The target is a DUF892 family protein from the Bacteroidota/Chlorobiota group. Its site combines an N-terminal stretch, rich in hydrophobic and basic side chains, with neighbouring helices from later in the chain.

Target sequence: MANPFRPLKKLVFQKGGIGRSLSREETVERLNPISKALIELTLYYDDAVQRIGAPEIAAELERHLKRARVDVGKINETIFSAGGVAYSGTDLDPEAFRAGEDEDEMLFRLLDLEQAFLEKVSAEFDLEPREHQIRTQAVLANVRANSEARLAYLREITRKRRRPASV

The starting design is an 80-residue, three-helix minibinder: SEEALYNEAYVFFAATVDNLYDEYDDEDFPEDADEAEDEMFDIAKEKARKRYKDKKILKLIKQISDEFKVEFKEKMRAQR

Modelled complex:
């Protein structure tokens, strides 16, 4: 079944922003580290999803993980559209991305990692004197919003927990 | 600045359209394409009211949404 929103998305994404936009090379240079950071974050989430004992938490984290994986795809598509080569993640060892040894450690590790990622993507909206093209900003805005939603969830479920004495 | 506010409104609208495009198969939209599109524009306006309290940006988002609704429907009619 054809998605009737496709022509609208194409129309909206054809317009550019006001002011000066980053070059294609600058876009690729800035987006690849974000894509890599999000891929790494999804590996931590995947570890937690597989090992969290509380099924309602694992299910909610999995829903967020699926959305984060879509965001990786959107960032990589943007990199390809700018003429770049997107980071594939095939060089990453999934075993290096253990979220923790117990549930509390895993959740607080994800919380800290998510906060760091949110800061990284948010910085892309404070560039001067230039800014990302509107289509790139739209992708990053959704990535940021989805990171904020994950952070809010993690803060809620860790509110009454004790942070482990770790790094 | 008014340029920065317009850009933020436009980015928000574009991001909303992108999300609803992704969600189309997972959501219970009307089978009629015109009705689904109308509902999508209404959802975008509702999401804006949840995200923003500033009346200026909400007015800009509504303006952008309404302009694209008109342009989109004219474009779809031309492609028959």
């Amino acid at each position: 079944m054809a998605n009737p929103f496709r022509p609208l998305k194409k129309l909206v994404f054809q317009k550019g922003g006001i002011g000066r936009s980053l070059s294609r090379e600058e876009t690729v240079e800035r987006l690849n580290p974000i894509s890599k950071a999000l891929i790494e974050l999804t590996l931590y989430y995947d570890d937690a999803v597989q090992r969290i004992g509380a099924p309602e938490i694992a299910a909610e984290l999995e829903r967020h993980l699926k959305r984060a994986r879509v965001d990786v795809g959107k960032i990589n598509e943007t990199i390809f559209s700018a003429g770049g080569v997107a980071y594939s993640g095939t060089d990453l060892d999934p075993e290096a991305f253990r979220a923790g040894e117990d549930e509390d450690e895993m959740l607080f590790r994800l919380l800290d990692l998510e906060q760091a990622f949110l800061e990284k993507v948010s910085a892309e909206f404070d560039l001067e004197p230039r800014e990302h093209q509107i289509r790139t900003q739209a992708v990053l805005a959704n990535v940021r919003a989805n990171s904020e939603a994950r952070l809010a969830y993690l803060r809620e479920i860790t509110r009454k927990r004790r942070r482990p004495a770790s790094v | 600045s008014e340029e920065a506010l317009y850009n933020e409104a436009y980015v928000f609208f574009a991001a909303t359209v992108d999300n609803l495009y992704d969600e189309y198969d997972d959501e219970d939209f009307p089978e009629d394409a015109d009705e689904a599109e109308d509902e999508m524009f209404d959802i975008a306006k509702e999401k804006a009211r949840k995200r923003y309290k500033d009346k200026k940006i909400l007015k800009l988002i509504k303006q952008i949404s309404d302009e694209f609704k008109v342009e989109f429907k004219e474009k779809m009619r031309a492609q028959r």

All structures and binding effects here are computed, and none was measured experimentally. Residues belong to the binder unless marked as the target's. Each mutant is compared with the baseline, the best design so far.

The first mutant, p.Phe13Trp/p.Asp18Tyr/p.Asn19Pro, has greatly reduced predicted binding. In the baseline, Phe13 rests on target Val12, and Asp18 forms salt bridges with target Lys9 and Lys74. The mutant cannot be placed reliably on the target. Losing the charge, enlarging the ring or putting proline into helix 1 could each be responsible.

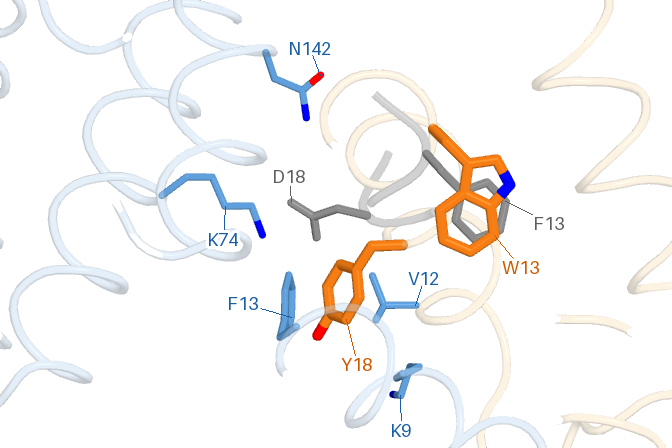
The p.Phe13Trp/p.Asp18Tyr mutations, with old side chains in gray, new ones in orange, and target Lys9, Val12, Phe13 and Lys74 in blue. Throughout, dashed lines are the polar contacts of just the one model drawn; the text counts only contacts that most of the models share.

The combination p.Asp18Glu/p.Ala36Gly/p.Phe41Leu is predicted to be severely damaging, and yields no dependable complex. Glutamate keeps the charge of Asp18 but reaches farther. In helix 2, the smaller replacements may weaken the contacts of Ala36 with target Phe5 and of Phe41 with target Leu8.

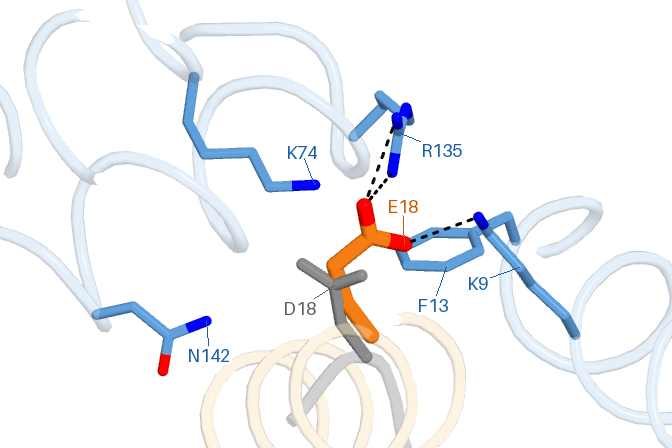
The p.Asp18Glu mutation with target Lys9, Phe13 and Lys74.

With p.Ala15Val/p.Phe72Leu, predicted binding is sharply reduced. Ala15 lies against target Ala138 and makes a backbone hydrogen bond to target Asn142, while Phe72 covers target Pro7 and Leu8. Branched valine may crowd the close approach at position 15, but the mutant's placement is uncertain and neither mutation is tested alone.

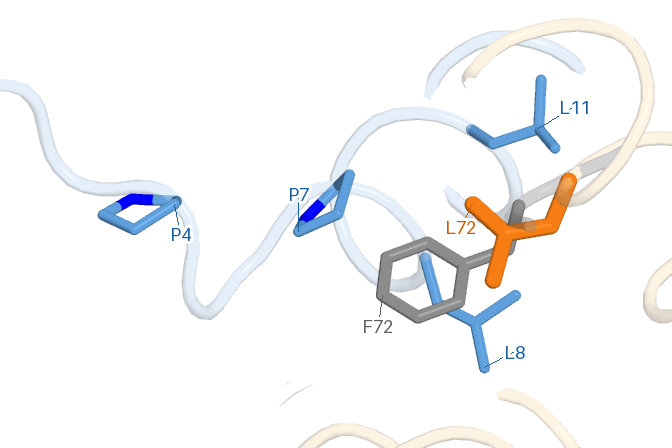
The p.Phe72Leu mutation beside target Pro7, Leu8 and Leu11.

The mutant p.Asp18Pro/p.Asp22Glu/p.Phe41Tyr is predicted to be highly damaging, leaving no trustworthy binding geometry. Proline removes the carboxylate at position 18 and probably distorts helix 1. The other mutations lengthen Asp22, which also pairs with target Lys74, and add a hydroxyl to the ring that meets target Leu8.

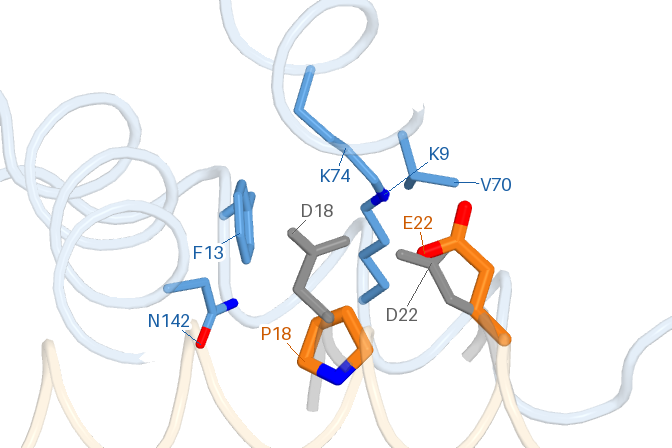
The p.Asp18Pro/p.Asp22Glu mutations overlaid on the baseline pose, with target Lys9 and Lys74.

On its own, p.Val11Gln greatly reduces predicted binding. Val11 nestles against target Ile134 and Gln137, whereas the mutant has no well-defined bound position. This patch appears to suit a compact hydrophobic side chain better than a long polar one.

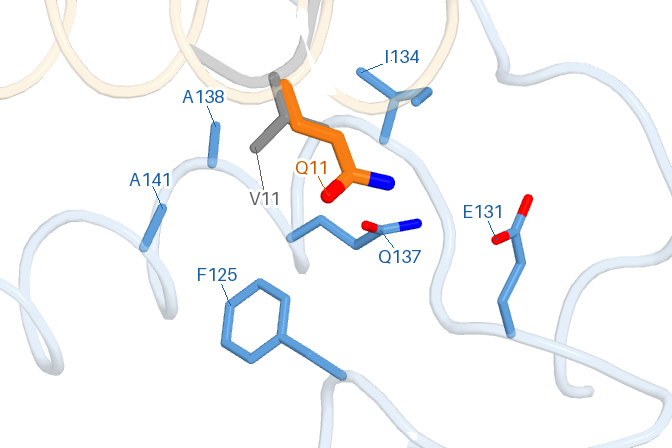
The p.Val11Gln mutation overlaid on the baseline pose, with target Ile134 and Gln137.

Predicted binding is improved by p.Asn19Gln, which enters the baseline. Both amides only graze target Asn142, so the contacts do not explain the gain. Glutamine's greater preference for helices may help steady helix 1.

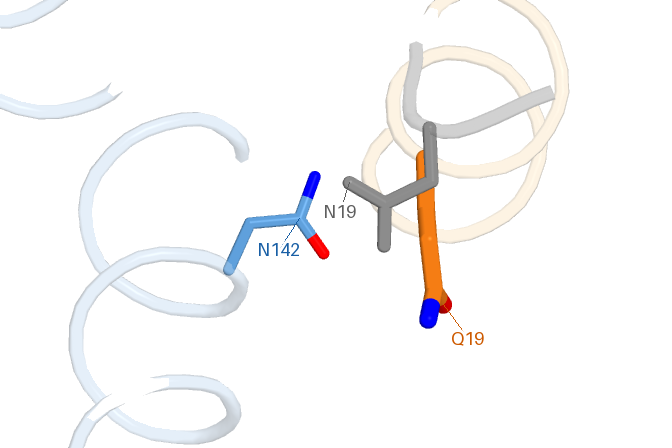
The p.Asn19Gln mutation near target Asn142.

The pair p.Val11Arg/p.Tyr24Trp is predicted to be very damaging, and no reliable complex emerges. Arginine, like glutamine, puts a long polar chain where valine meets target Ile134. Tryptophan may also fit poorly in the loop, where Tyr24 lies along target Asn3, Pro4 and Phe5.

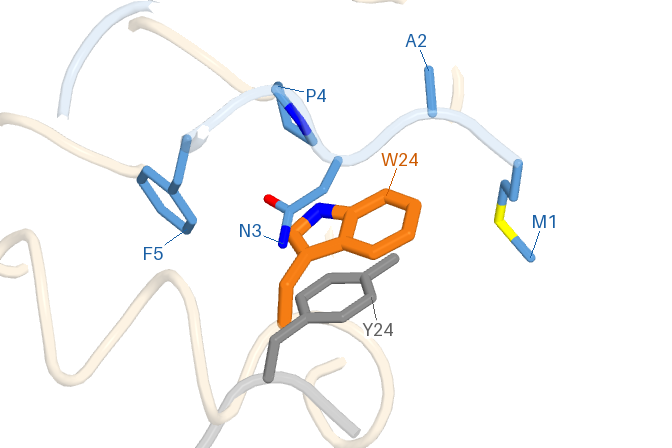
The p.Tyr24Trp mutation alongside target Met1 through Phe5.

For p.Ala14Trp/p.Val17Trp, predicted binding is drastically reduced. Ala14 sits against target Phe13, and Val17 against target Leu8 and Lys9. Bulky indole rings probably cannot fit between these closely apposed helices, although the mutant model is too uncertain to show this.

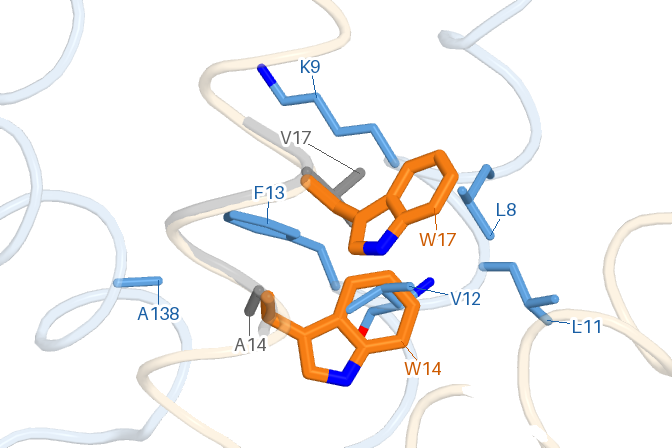
The p.Ala14Trp/p.Val17Trp mutations overlaid on the baseline pose, with target Leu8, Lys9 and Phe13.

The mutant p.Glu8Lys/p.Ala44Leu is predicted to be advantageous, and both mutations are carried forward. Leu44 reaches target Phe5, which alanine does not, while neither residue at position 8 holds a lasting contact. Tyr24 and Asp26 gain hydrogen bonds to target Asn3, and Tyr10 loses its bond to target Val12. Better burial of target Phe5 is a plausible, though unisolated, cause.

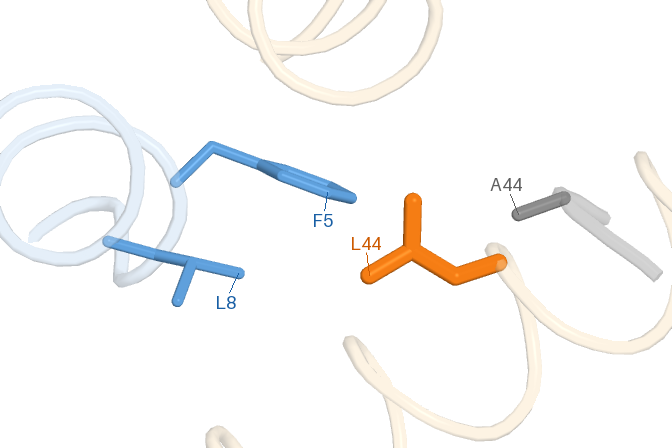
The p.Ala44Leu mutation with target Phe5 and Leu8.

Introducing p.Phe29Ser/p.Met40Tyr reduces predicted binding. Phe29 covers target Asn3, Pro4 and Phe5, all of which serine gives up. Tyr40 keeps methionine's contacts with target Pro4 and Phe5 but misses target Leu8. The loop's hydrogen bonds to target Asn3 also disappear, suggesting a looser wrap around the target's N-terminus.

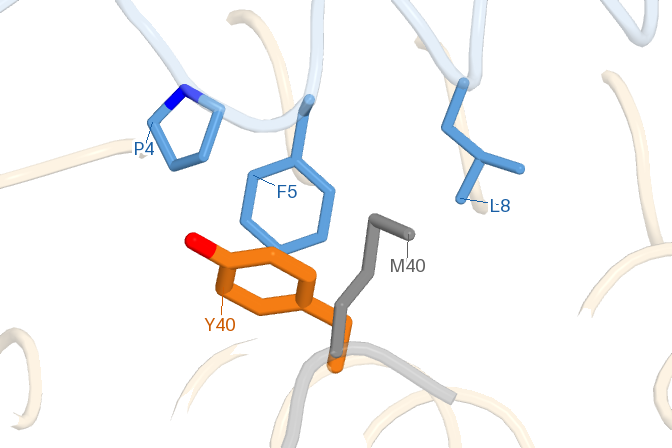
The p.Met40Tyr mutation with target Pro4, Phe5 and Leu8.

The pair p.Asn7Gln/p.Val11Pro is predicted to be strongly damaging. Position 7 loses only glancing contacts with target Glu131 and Ile134, and Pro11 still touches target Ile134 and Gln137. The likelier problem is the backbone, since proline cannot donate a helical hydrogen bond.

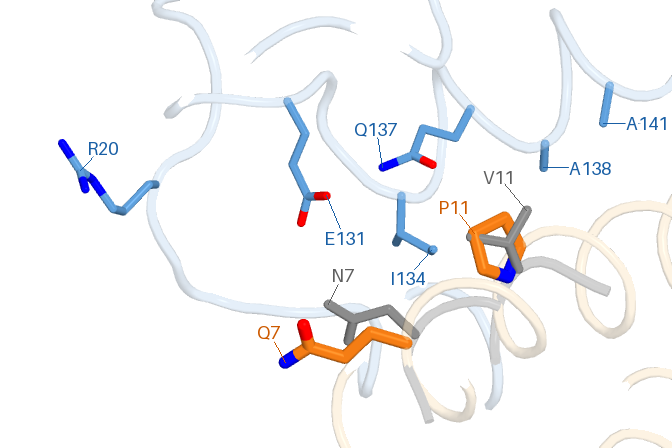
The p.Asn7Gln/p.Val11Pro mutations near target Glu131, Ile134 and Gln137.

A large reduction in predicted binding follows p.Asp18Asn/p.Leu20Asn/p.Asp26Leu. Asn18 hydrogen-bonds to target Lys9, but the salt bridges to target Lys9 and Lys74 are gone. Asn20 sets a polar amide against target Phe5 in place of leucine. Leu26 touches target Met1 and Ala2 but loses aspartate's bond to the backbone of target Asn3. Each exchange could contribute.

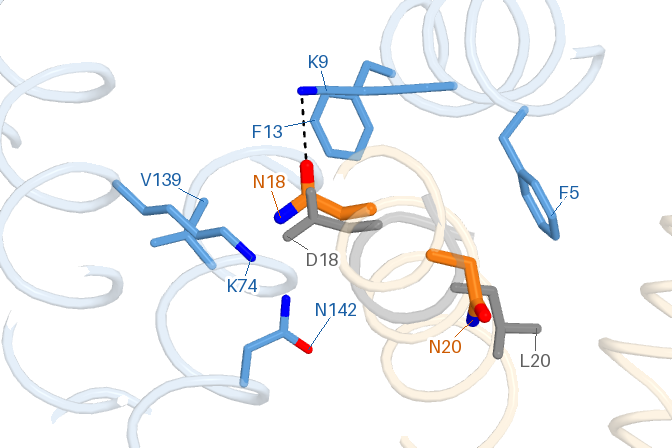
The p.Asp18Asn/p.Leu20Asn mutations with target Phe5, Lys9 and Lys74.

With p.Phe12Asn/p.Glu39Tyr/p.Lys47Glu, predicted binding is improved, and all three mutations join the baseline. None of the old side chains engages the target consistently. Glu47 now forms a salt bridge with target Arg67, Asn12 brushes target Phe125 and Ala141, and Tyr39 has no stable target partner. Tyr10 also regains its hydrogen bond to target Val12. The charge reversal offers the clearest explanation, but its share cannot be separated.

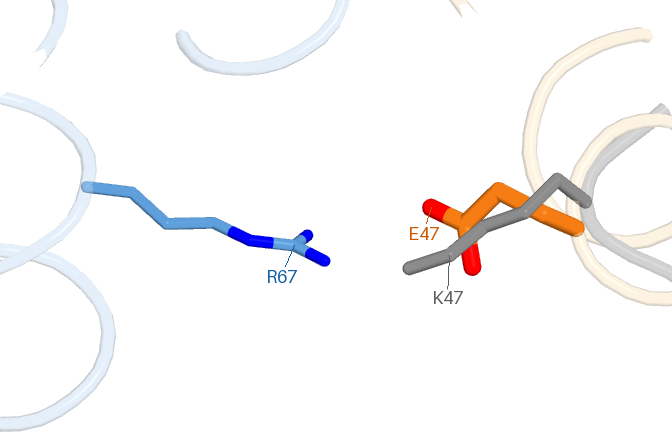
The p.Lys47Glu mutation and target Arg67, with the old binder overlaid on the new pose.

The combination p.Tyr10Asp/p.Ala36Thr/p.Arg51Lys is predicted to be severely damaging. Asp10 touches target Ile134 but gives up tyrosine's contacts with target Val12 and Gly16. Arg51 hydrogen-bonds to target Asn142 and leans on target Ala145, whereas lysine scarcely reaches the former. Thr36 meets target Met1 and Pro4, apparently without offsetting these losses.

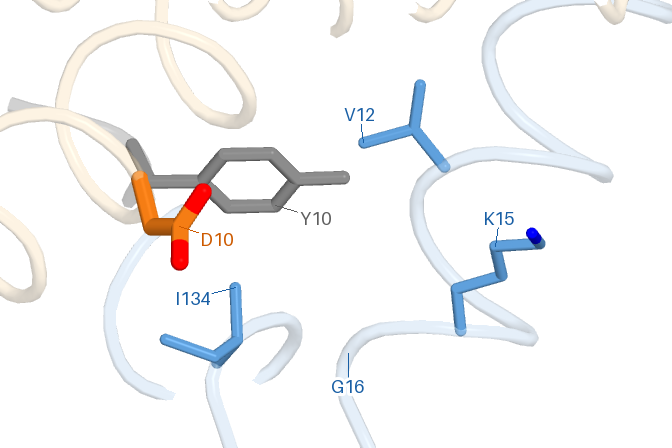
The p.Tyr10Asp mutation with target Val12, Gly16 and Ile134.

Predicted binding is essentially unchanged by p.Lys45Arg/p.Glu46Lys, so the baseline stands. Neither helix 2 position has a persistent target contact before or after, which probably explains why even a charge reversal matters little.

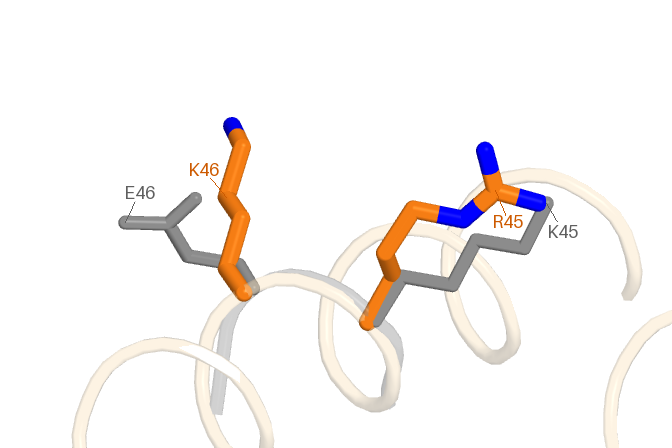
The p.Lys45Arg/p.Glu46Lys mutations, with no target residue near enough to show.

The mutant p.Glu23Gln/p.Phe29Leu/p.Ile43Arg has reduced predicted binding. Neutral Gln23 loses the salt bridge to target Arg67. Leu29 retains target Pro4 but not target Asn3 or Phe5, and Arg43 abandons isoleucine's contact with target Phe5. As with Ser29, poorer coverage of that ring may be part of the cost.

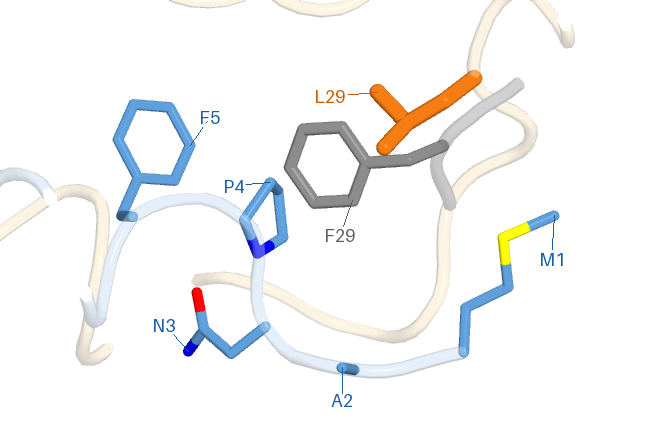
The p.Phe29Leu mutation beside target Asn3, Pro4 and Phe5.

The pair p.Tyr24Ala/p.Phe72Ile is predicted to be tolerated, with no clear gain, and is not retained. Ile72 preserves the contacts with target Pro7, Leu8 and Leu11. Ala24 only skims target Asn3 and Phe5, but Tyr21 takes over the backbone hydrogen bond to target Asn3, perhaps compensating. Neither replaced ring seems essential in this setting.

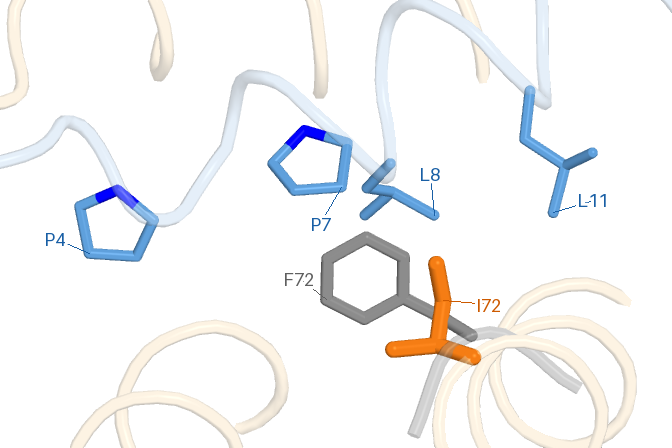
The p.Phe72Ile mutation with target Pro7, Leu8 and Leu11.

The best design overall carries p.Glu8Lys/p.Phe12Asn/p.Asn19Gln/p.Glu39Tyr/p.Ala44Leu/p.Lys47Glu. Its predicted binding is greatly improved over the start, and its interface is modelled with confidence. In this complex, Lys8 also pairs with target Asp126, and Gln19 hydrogen-bonds to target Asn146.

Final sequence: SEEALYNKAYVNFAATVDQLYDEYDDEDFPEDADEAEDYMFDILKEEARKRYKDKKILKLIKQISDEFKVEFKEKMRAQR

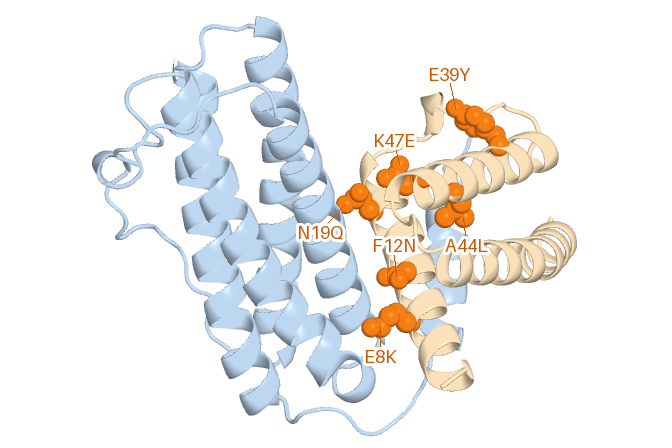
The final complex, with the target in pale blue, the binder in pale orange and the mutated side chains as orange spheres.

For this target, the predictions favor an unbroken helix 1 with a compact hydrophobic face: Val11 against target Ile134, small residues at 14 and 15, and Val17 beside target Leu8. They also favor glutamine at 19 and hydrophobic side chains at 20, 29, 40, 43 and 44 around target Phe5. Acidic residues suit the target's basic groups, with Asp18 and Asp22 facing its lysines, and Glu23 and Glu47 facing target Arg67. Tyr10 and Arg51 add hydrogen bonds, while position 72 accepts phenylalanine or isoleucine.

Only positions 11 and 19 are mutated alone, so the other preferences are less certain. Within that limit, the predictions favor extending contacts at the edge of the interface while avoiding proline in helix 1, long polar residues at 11, bulky rings at 14 and 17, replacement of Asp18, and loss of hydrophobic cover over target Phe5.